User: The target is the putative phosphinothricin acetyltransferase YwnH: MIQIQAMLPLHAADVLAIYEEGLATGQATFTTQVPSWAEWDGSHLLHSRLVALEEERVLGWAALSAVSARHCYRGVAELSLYIEASRRGQGLGQLLLEHLIKESEANGIWTLQSSTFPENRASLRLQKRWGFREIGYRERIARLQGVWRNTLLLERRSPVVGAV

The starting design is a 78-residue minibinder: LSYTREDARRIDREAFEVVKKLAADPNYSAEDFDLAVRAAVLIHRLEVYHRNPGRRSPETLERLIEFYLRKLEEVASR

Structure prediction before any mutation:
């Protein structure tokens, strides 16, 4: 049985191991490039940190980061969602995203944003099913491993937080 | 240094238990926790290597693992 639970410090190593796997995209990274837990912890909001568990095994995680330090954007967050490579395509992304949306709204987030590669059609379909819309195509916005990458910026406005 | 698949699984579990112990102990330093987490992630790469050779040079990984295993033993003994 898969359960979504709050991320705890004891999950830190699994979170970073899954994160590194997702960032590597099949190529070796520099051996000292894995962020410390303090760096990861300081760059993500303290609420809306979730793990997908099968017994004690972490299969994936989701968390939020601030879009801006300005007070008027406190309710806008960018999501990160990562699934262990061997468990992708099994509905874990939907389960994490559903819970993340609910947790984010409970904590006052009125807008979620994501950056998604246009080639990742499964992620785009999932996000759109859960109310995300494309708000921009970003041409050659970043250079990863010597290759210029495009991204789609997606956004979901909560229908309940800040409705009035 | 040559780690069997069984060795890799054992030390991976041991590294996770150190992280879990430190997470439950209010008297540890944040520096010790960060070291333990980093060591656990690197040690986990050895287990991944035994499943999918070619993600990283095994010689470089083994040297890093030796360094971090010693650091984990120091932290665990405090």
């Amino acid at each position: 049985m898969i359960q979504i639970q709050a991320m705890l410090p004891l999950h830190a190593a699994d979170v970073l191991a899954i994160y590194e796997e997702g960032l590597a995209t099949g190529q070796a990274t520099f051996t000292t490039q894995v962020p410390s837990w303090a760096e990861w912890d300081g760059s993500h909001l303290l609420h809306s940190r979730l793990v997908a568990l099968e017994e004690e095994r972490v299969l994936g995680w989701a968390a939020l980061s601030a879009v801006s330090a300005r007070h008027c954007y406190r309710g806008v967050a960018e999501l990160s969602l990562y699934i262990e490579a061997s468990r992708r395509g099994q509905g874990l992304g939907q389960l994490l995203l559903e819970h993340l949306i609910k947790e984010s709204e409970a904590n006052g987030i009125w807008t979620l944003q994501s950056s998604t590669f246009p080639e990742n059609r499964a992620s785009l379909r999932l996000q759109k099913r859960w109310g995300f819309r494309e708000i921009g195509y970003r041409e050659r916005i970043a250079r990863l491993q010597g290759v210029w990458r495009n991204t789609l910026l997606l956004e979901r406005r909560s229908p309940v937080v800040g409705a009035v | 240094l040559s780690y069997t698949r069984e060795d890799a699984r054992r030390i991976d579990r041991e590294a996770f238990e150190v992280v879990k112990k430190l997470a439950a102990d209010p008297n540890y330093s944040a520096e010790d926790f960060d070291l333990a987490v980093r060591a656990a992630v690197l040690i986990h790469r050895l287990e991944v290597y035994h499943r999918n050779p070619g993600r990283r040079s095994p010689e470089t990984l083994e040297r890093l693992i030796e360094f971090y295993l010693r650091k984990l033993e120091e932290v665990a003994s405090r």

How does it sit on the target?

Model: All structures and binding effects here are computed rather than measured. On binder helix 1, Phe16 rests against target Asp14, and Ala23 against target Pro9 and Leu10. On binder helix 2, Phe33, Val37 and Val41 cover a nonpolar patch formed by target Pro9, Ala12, Ala13, Leu16 and Trp37. Binder Asp34 hydrogen-bonds to the backbone of target Ala38, and binder Arg45 forms a salt bridge with target Glu20.

User: Does the swap His44Arg, on binder helix 2, raise binding?

Model: It does, by a large predicted margin. The histidine only grazes target Ala17, whereas arginine lies against it and forms a salt bridge with target Asp14. Its reach and positive charge probably suit that acidic neighbour. Elsewhere, binder Lys20 pairs with target Glu56, binder Arg45 and Leu61 meet target Phe30, and binder Val37 leaves target Trp37. This mutant becomes the reference, the design that further swaps build on and are compared with.

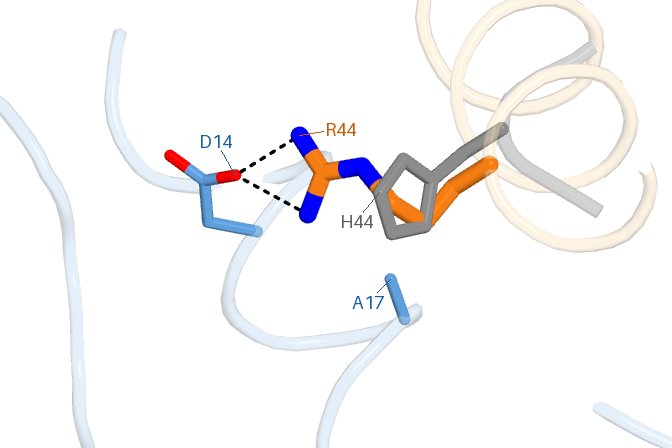
His44Arg beside target Asp14 and Ala17, with the old side chain gray, the new one orange and target residues blue. Each close-up shows one of several predicted models, with close polar atoms joined by dashes; only those that persist from model to model count as bonds in the text.

User: Is the Phe33Ile mutant a stronger binder, a weaker one, or unchanged?

Model: A far weaker one, as predicted. The helix 2 phenylalanine touches target Pro9, Ala12 and Trp37, and with isoleucine no reliable binding arrangement emerges. A smaller, branched side chain probably cannot span the patch as the ring does. Phe33 stays.

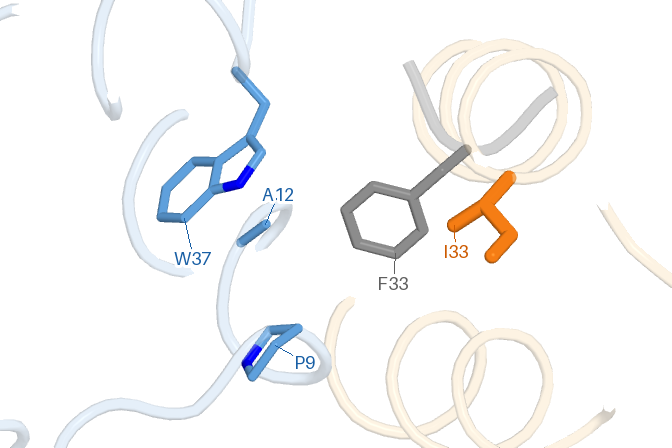
Phe33Ile laid onto the earlier design's pose, with target Pro9, Ala12 and Trp37.

User: Is Arg38Glu, also on helix 2, tolerated without loss of affinity?

Model: No, predicted affinity falls sharply. The arginine only brushes target Thr32, yet the mutant cannot be placed with confidence. That light contact doesn't explain the loss, though reversing the charge may be unfavourable against a target site with several acidic residues. Arg38 stays.

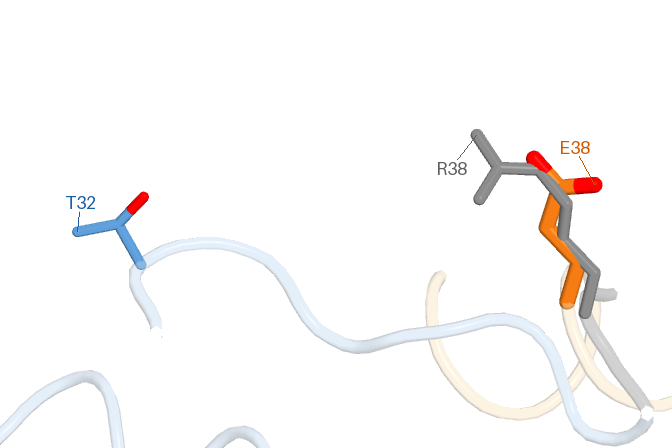
Arg38Glu with target Thr32.

User: Does Val48Ile raise, lower or preserve binding?

Model: It roughly preserves modelled binding. Both side chains skim target Glu21 from helix 2, and an extra methyl group presumably offers a carboxylate little. Binder Val41 gains contact with target Ala17, while binder Arg45 loses target Phe30. The reference is unchanged.

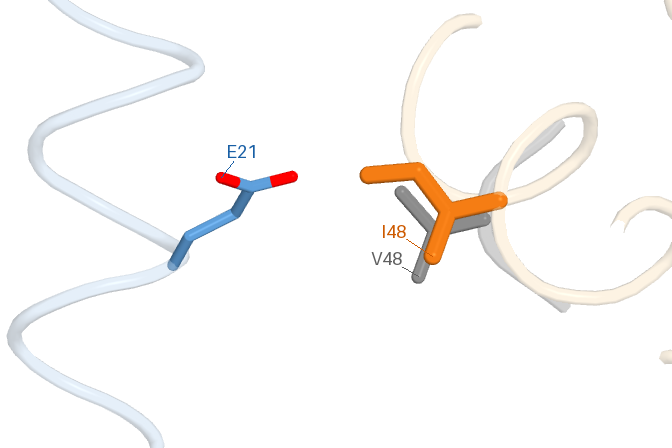
Val48Ile with target Glu21.

User: Does Ala40Tyr weaken or strengthen the binder's grip?

Model: It greatly weakens the predicted grip. This helix 2 alanine lightly touches target Ala13, and the mutant finds no dependable fit. The bulky ring probably needs more room than there is, and the swap is dropped.

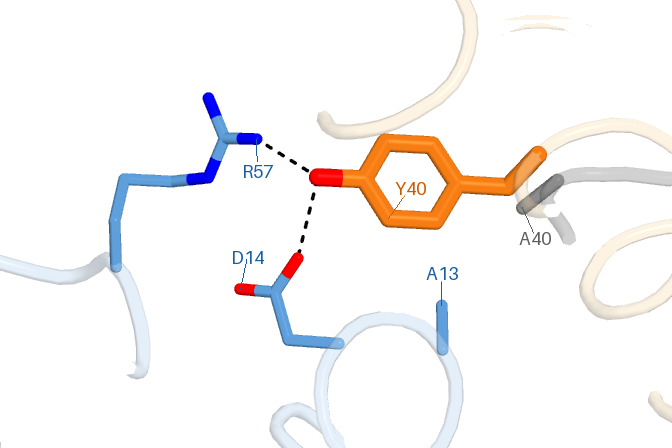
Ala40Tyr with target Ala13, Asp14 and Arg57.

User: Does Asp34Gln raise binding?

Model: It doesn't; computed binding drops steeply. In the reference, this helix 2 aspartate only grazes target Trp37 and Ala38, and with glutamine the binder's placement is uncertain. Its short length or negative charge may matter, but the contacts don't show why. Asp34 stays.

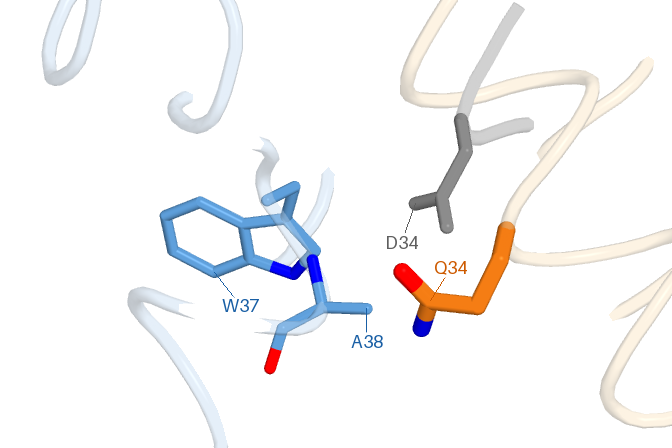
Asp34Gln with target Trp37 and Ala38.

User: Where does Asp34Leu fall: stronger, weaker or no change?

Model: Much weaker, by prediction. The light contacts with target Trp37 and Ala38 give way to a complex too uncertain to interpret. A nonpolar side chain apparently cannot replace aspartate, even beside a tryptophan, so the reference stands.

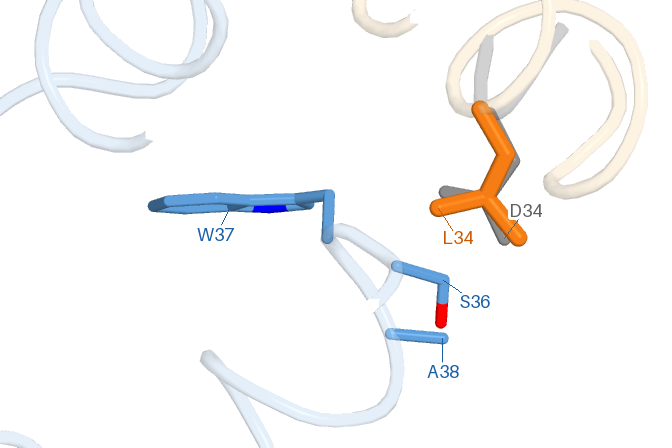
Asp34Leu laid onto the earlier design's pose, with target Ser36, Trp37 and Ala38.

User: Can helix 1 take Ala23Leu without losing affinity?

Model: No, a large loss is expected. Alanine nestles against target Pro9 and Leu10, while the leucine mutant has no well-defined position on the target. The larger side chain may hold the surfaces apart. Ala23 stays.

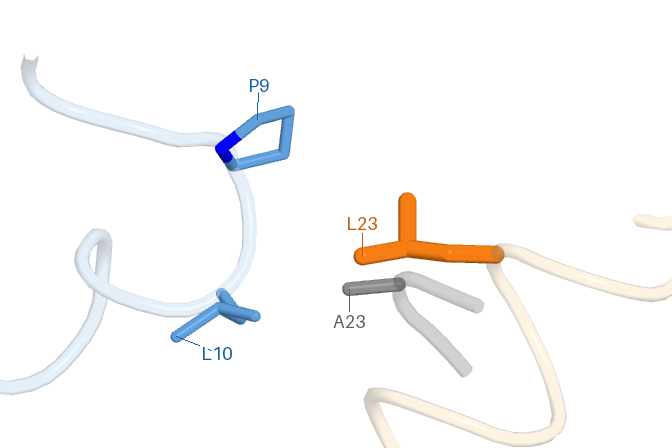
Ala23Leu with target Pro9 and Leu10.

User: Is binding raised, lowered or preserved by Asp34Arg?

Model: Predicted binding is lowered severely. A long, positive side chain replaces the short acid beside target Trp37 and Ala38, and no trustworthy complex results. Since glutamine and leucine also do badly, losing aspartate is probably the shared cause. The swap is dropped.

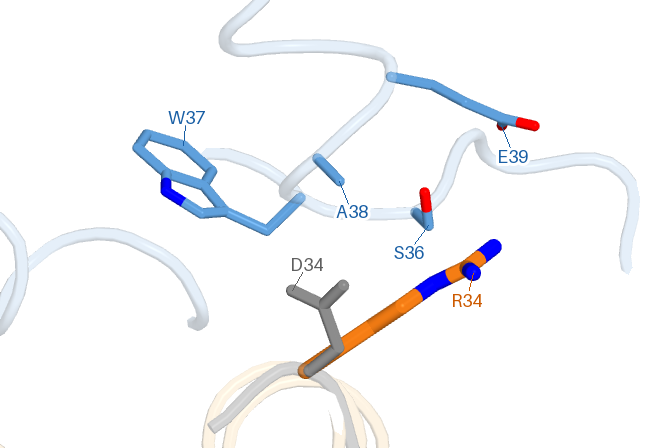
Asp34Arg laid onto the earlier design's pose, with target Ser36, Trp37, Ala38 and Glu39.

User: Does Arg45Asn tighten or loosen the grip?

Model: It loosens the modelled grip greatly. From helix 2, arginine forms a salt bridge with target Glu20 and leans on target Phe30. Asparagine makes just a hydrogen bond to that glutamate, probably a poor substitute for the charge pair. Binder Leu61 also loses target Phe30, although binder Val41 gains target Ala17. Arg45 stays.

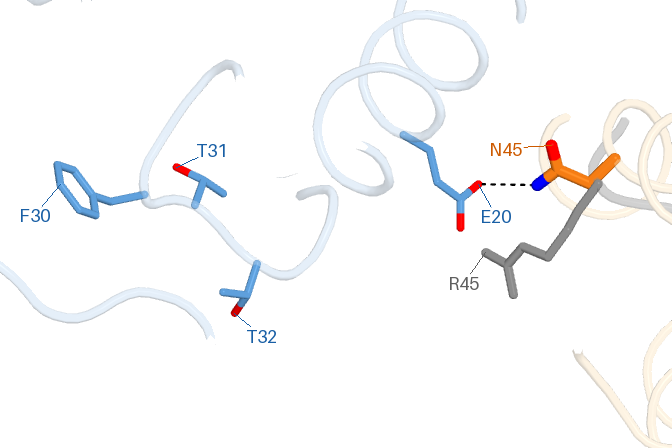
Arg45Asn with target Glu20, Phe30, Thr31 and Thr32.

User: Does Leu61Asn, on helix 3, improve binding?

Model: It doesn't; it lowers predicted binding. Leucine rests on target Phe30, whereas asparagine makes no lasting target contact, and binder Arg45 leaves that ring too. A small polar amide seems less suited to the aromatic surface. Leu61 stays.

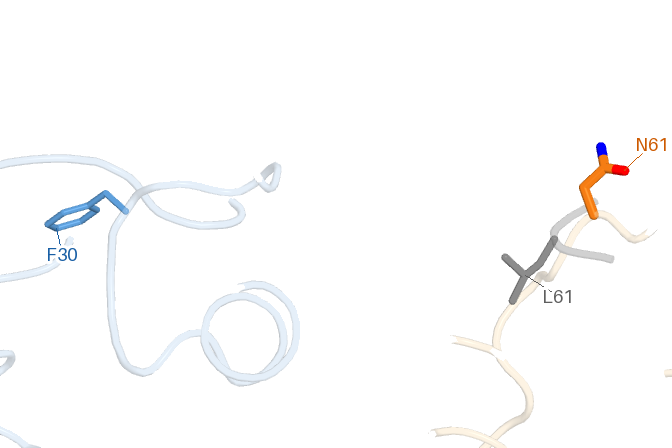
Leu61Asn with target Phe30.

User: How would you sort Ala40Val: stronger, weaker or no change?

Model: Far weaker in the predictions. Valine sits against target Ala13, which alanine merely brushes, so closer contact need not help. Together with the tyrosine mutant, this suggests there is little room here. Ala40 stays.

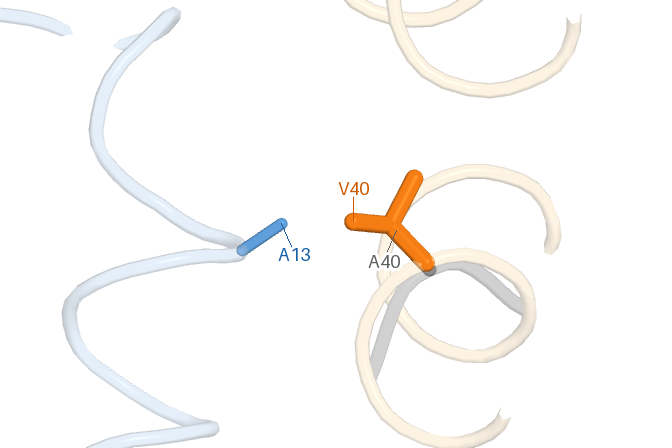
Ala40Val with target Ala13.

User: Is Val48Lys tolerated without loss of affinity?

Model: Yes, and predicted affinity even improves. Valine hardly reaches target Glu21, but lysine lies against target Glu21 and Glu84 and forms a salt bridge with the former. As isoleucine makes little difference here, charge and reach are the likely benefit. The gain comes even though binder Arg45 and Leu61 both lose target Phe30. This mutant, carrying His44Arg and Val48Lys, becomes the reference.

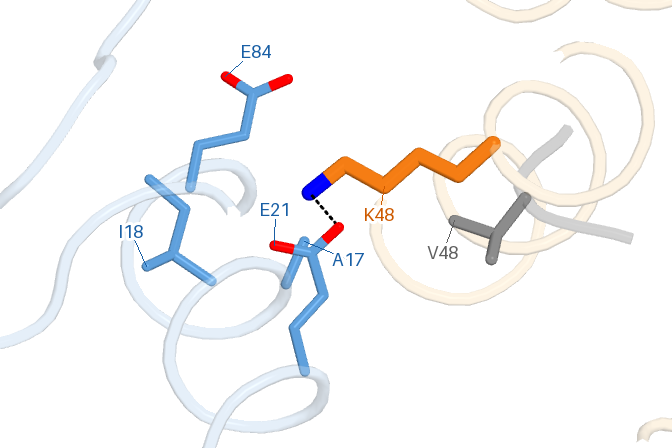
Val48Lys with target Ala17, Ile18, Glu21 and Glu84.

User: Does Lys48Tyr raise, lower or preserve binding?

Model: It lowers computed binding sharply. The lysine's contacts with target Glu21 and Glu84 disappear, and tyrosine finds no stable partner on the target. The binder shifts, and its Tyr49 meets target Phe30. A neutral ring probably suits this acidic spot poorly. Lys48 stays.

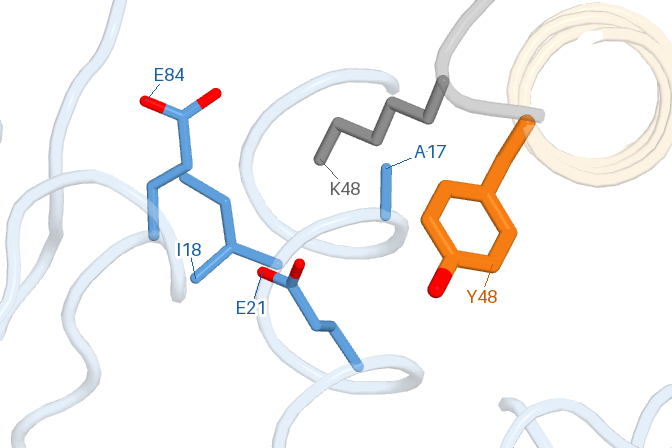
Lys48Tyr with target Ala17, Ile18, Glu21 and Glu84.

User: With binder Lys48 in place, does Asp34Leu weaken or strengthen the grip?

Model: It again weakens the predicted grip greatly. Aspartate still skims target Trp37 and Ala38, and leucine again leaves the binding arrangement unresolved. The added salt bridge apparently cannot compensate, and Asp34 stays.

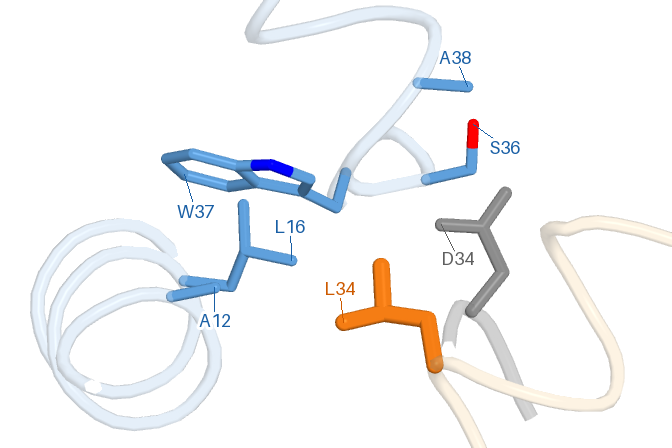
Asp34Leu with target Ala12, Leu16, Ser36, Trp37 and Ala38.

User: Does Leu42Ile, on helix 2, raise binding?

Model: It does, according to the predictions. Neither side chain holds a contact with the target, so direct contacts don't explain the gain. Binder Lys48 adds a hydrogen bond to the backbone of target Ala17, perhaps because the helix settles differently. This mutant becomes the reference.

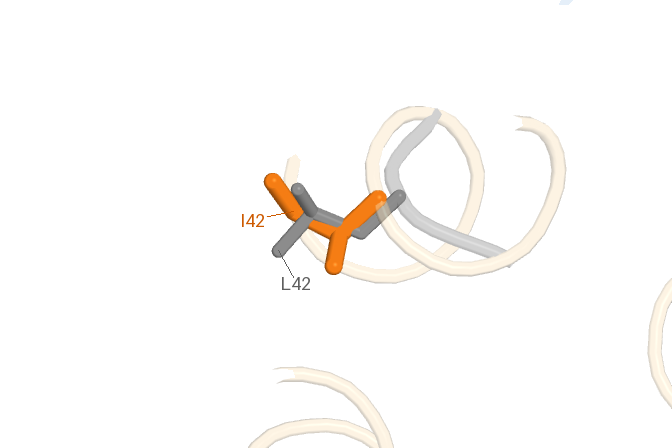
Leu42Ile, with no target residue close enough to be drawn.

User: Which design comes out best overall?

Model: The one carrying His44Arg, Val48Lys and Leu42Ile, which is predicted to bind far better than the start, with a confidently modelled interface. Its sequence is: LSYTREDARRIDREAFEVVKKLAADPNYSAEDFDLAVRAAVIIRRLEKYHRNPGRRSPETLERLIEFYLRKLEEVASR

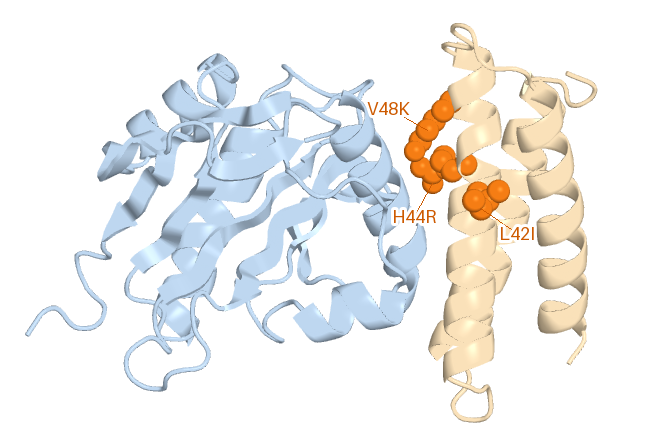
The whole final complex, with the target pale blue, the binder pale orange and the side chains that differ from the start as orange spheres.

User: What does this target want from a binder?

Model: The predictions favour a snug nonpolar centre bordered by positive charges. Binder Phe33, Val37 and Val41 cover target Pro9, Ala12, Ala13, Leu16 and Trp37, while binder Phe16, Val19 and Ala23 gather around target Leu10.

Long, positive side chains do best at binder positions 44, 45 and 48. In the final model, binder Arg44 pairs with target Asp14, and binder Arg45 and Lys48 both pair with target Glu20, the lysine also resting on target Glu21. Helix 1 adds salt bridges from binder Lys20 to target Glu56 and from binder Asp12 to target Arg57, though no swap tests these.

Within the binder, the predictions also favour an aromatic ring at 33, alanine at 23 and 40, and leucine at 61, as well as Asp34, Arg38 and Ile42 despite their scant or absent target contact. They argue against adding bulk at those alanines, replacing Asp34, reversing the charge at 38, or removing the positive charges that face the target's acidic residues.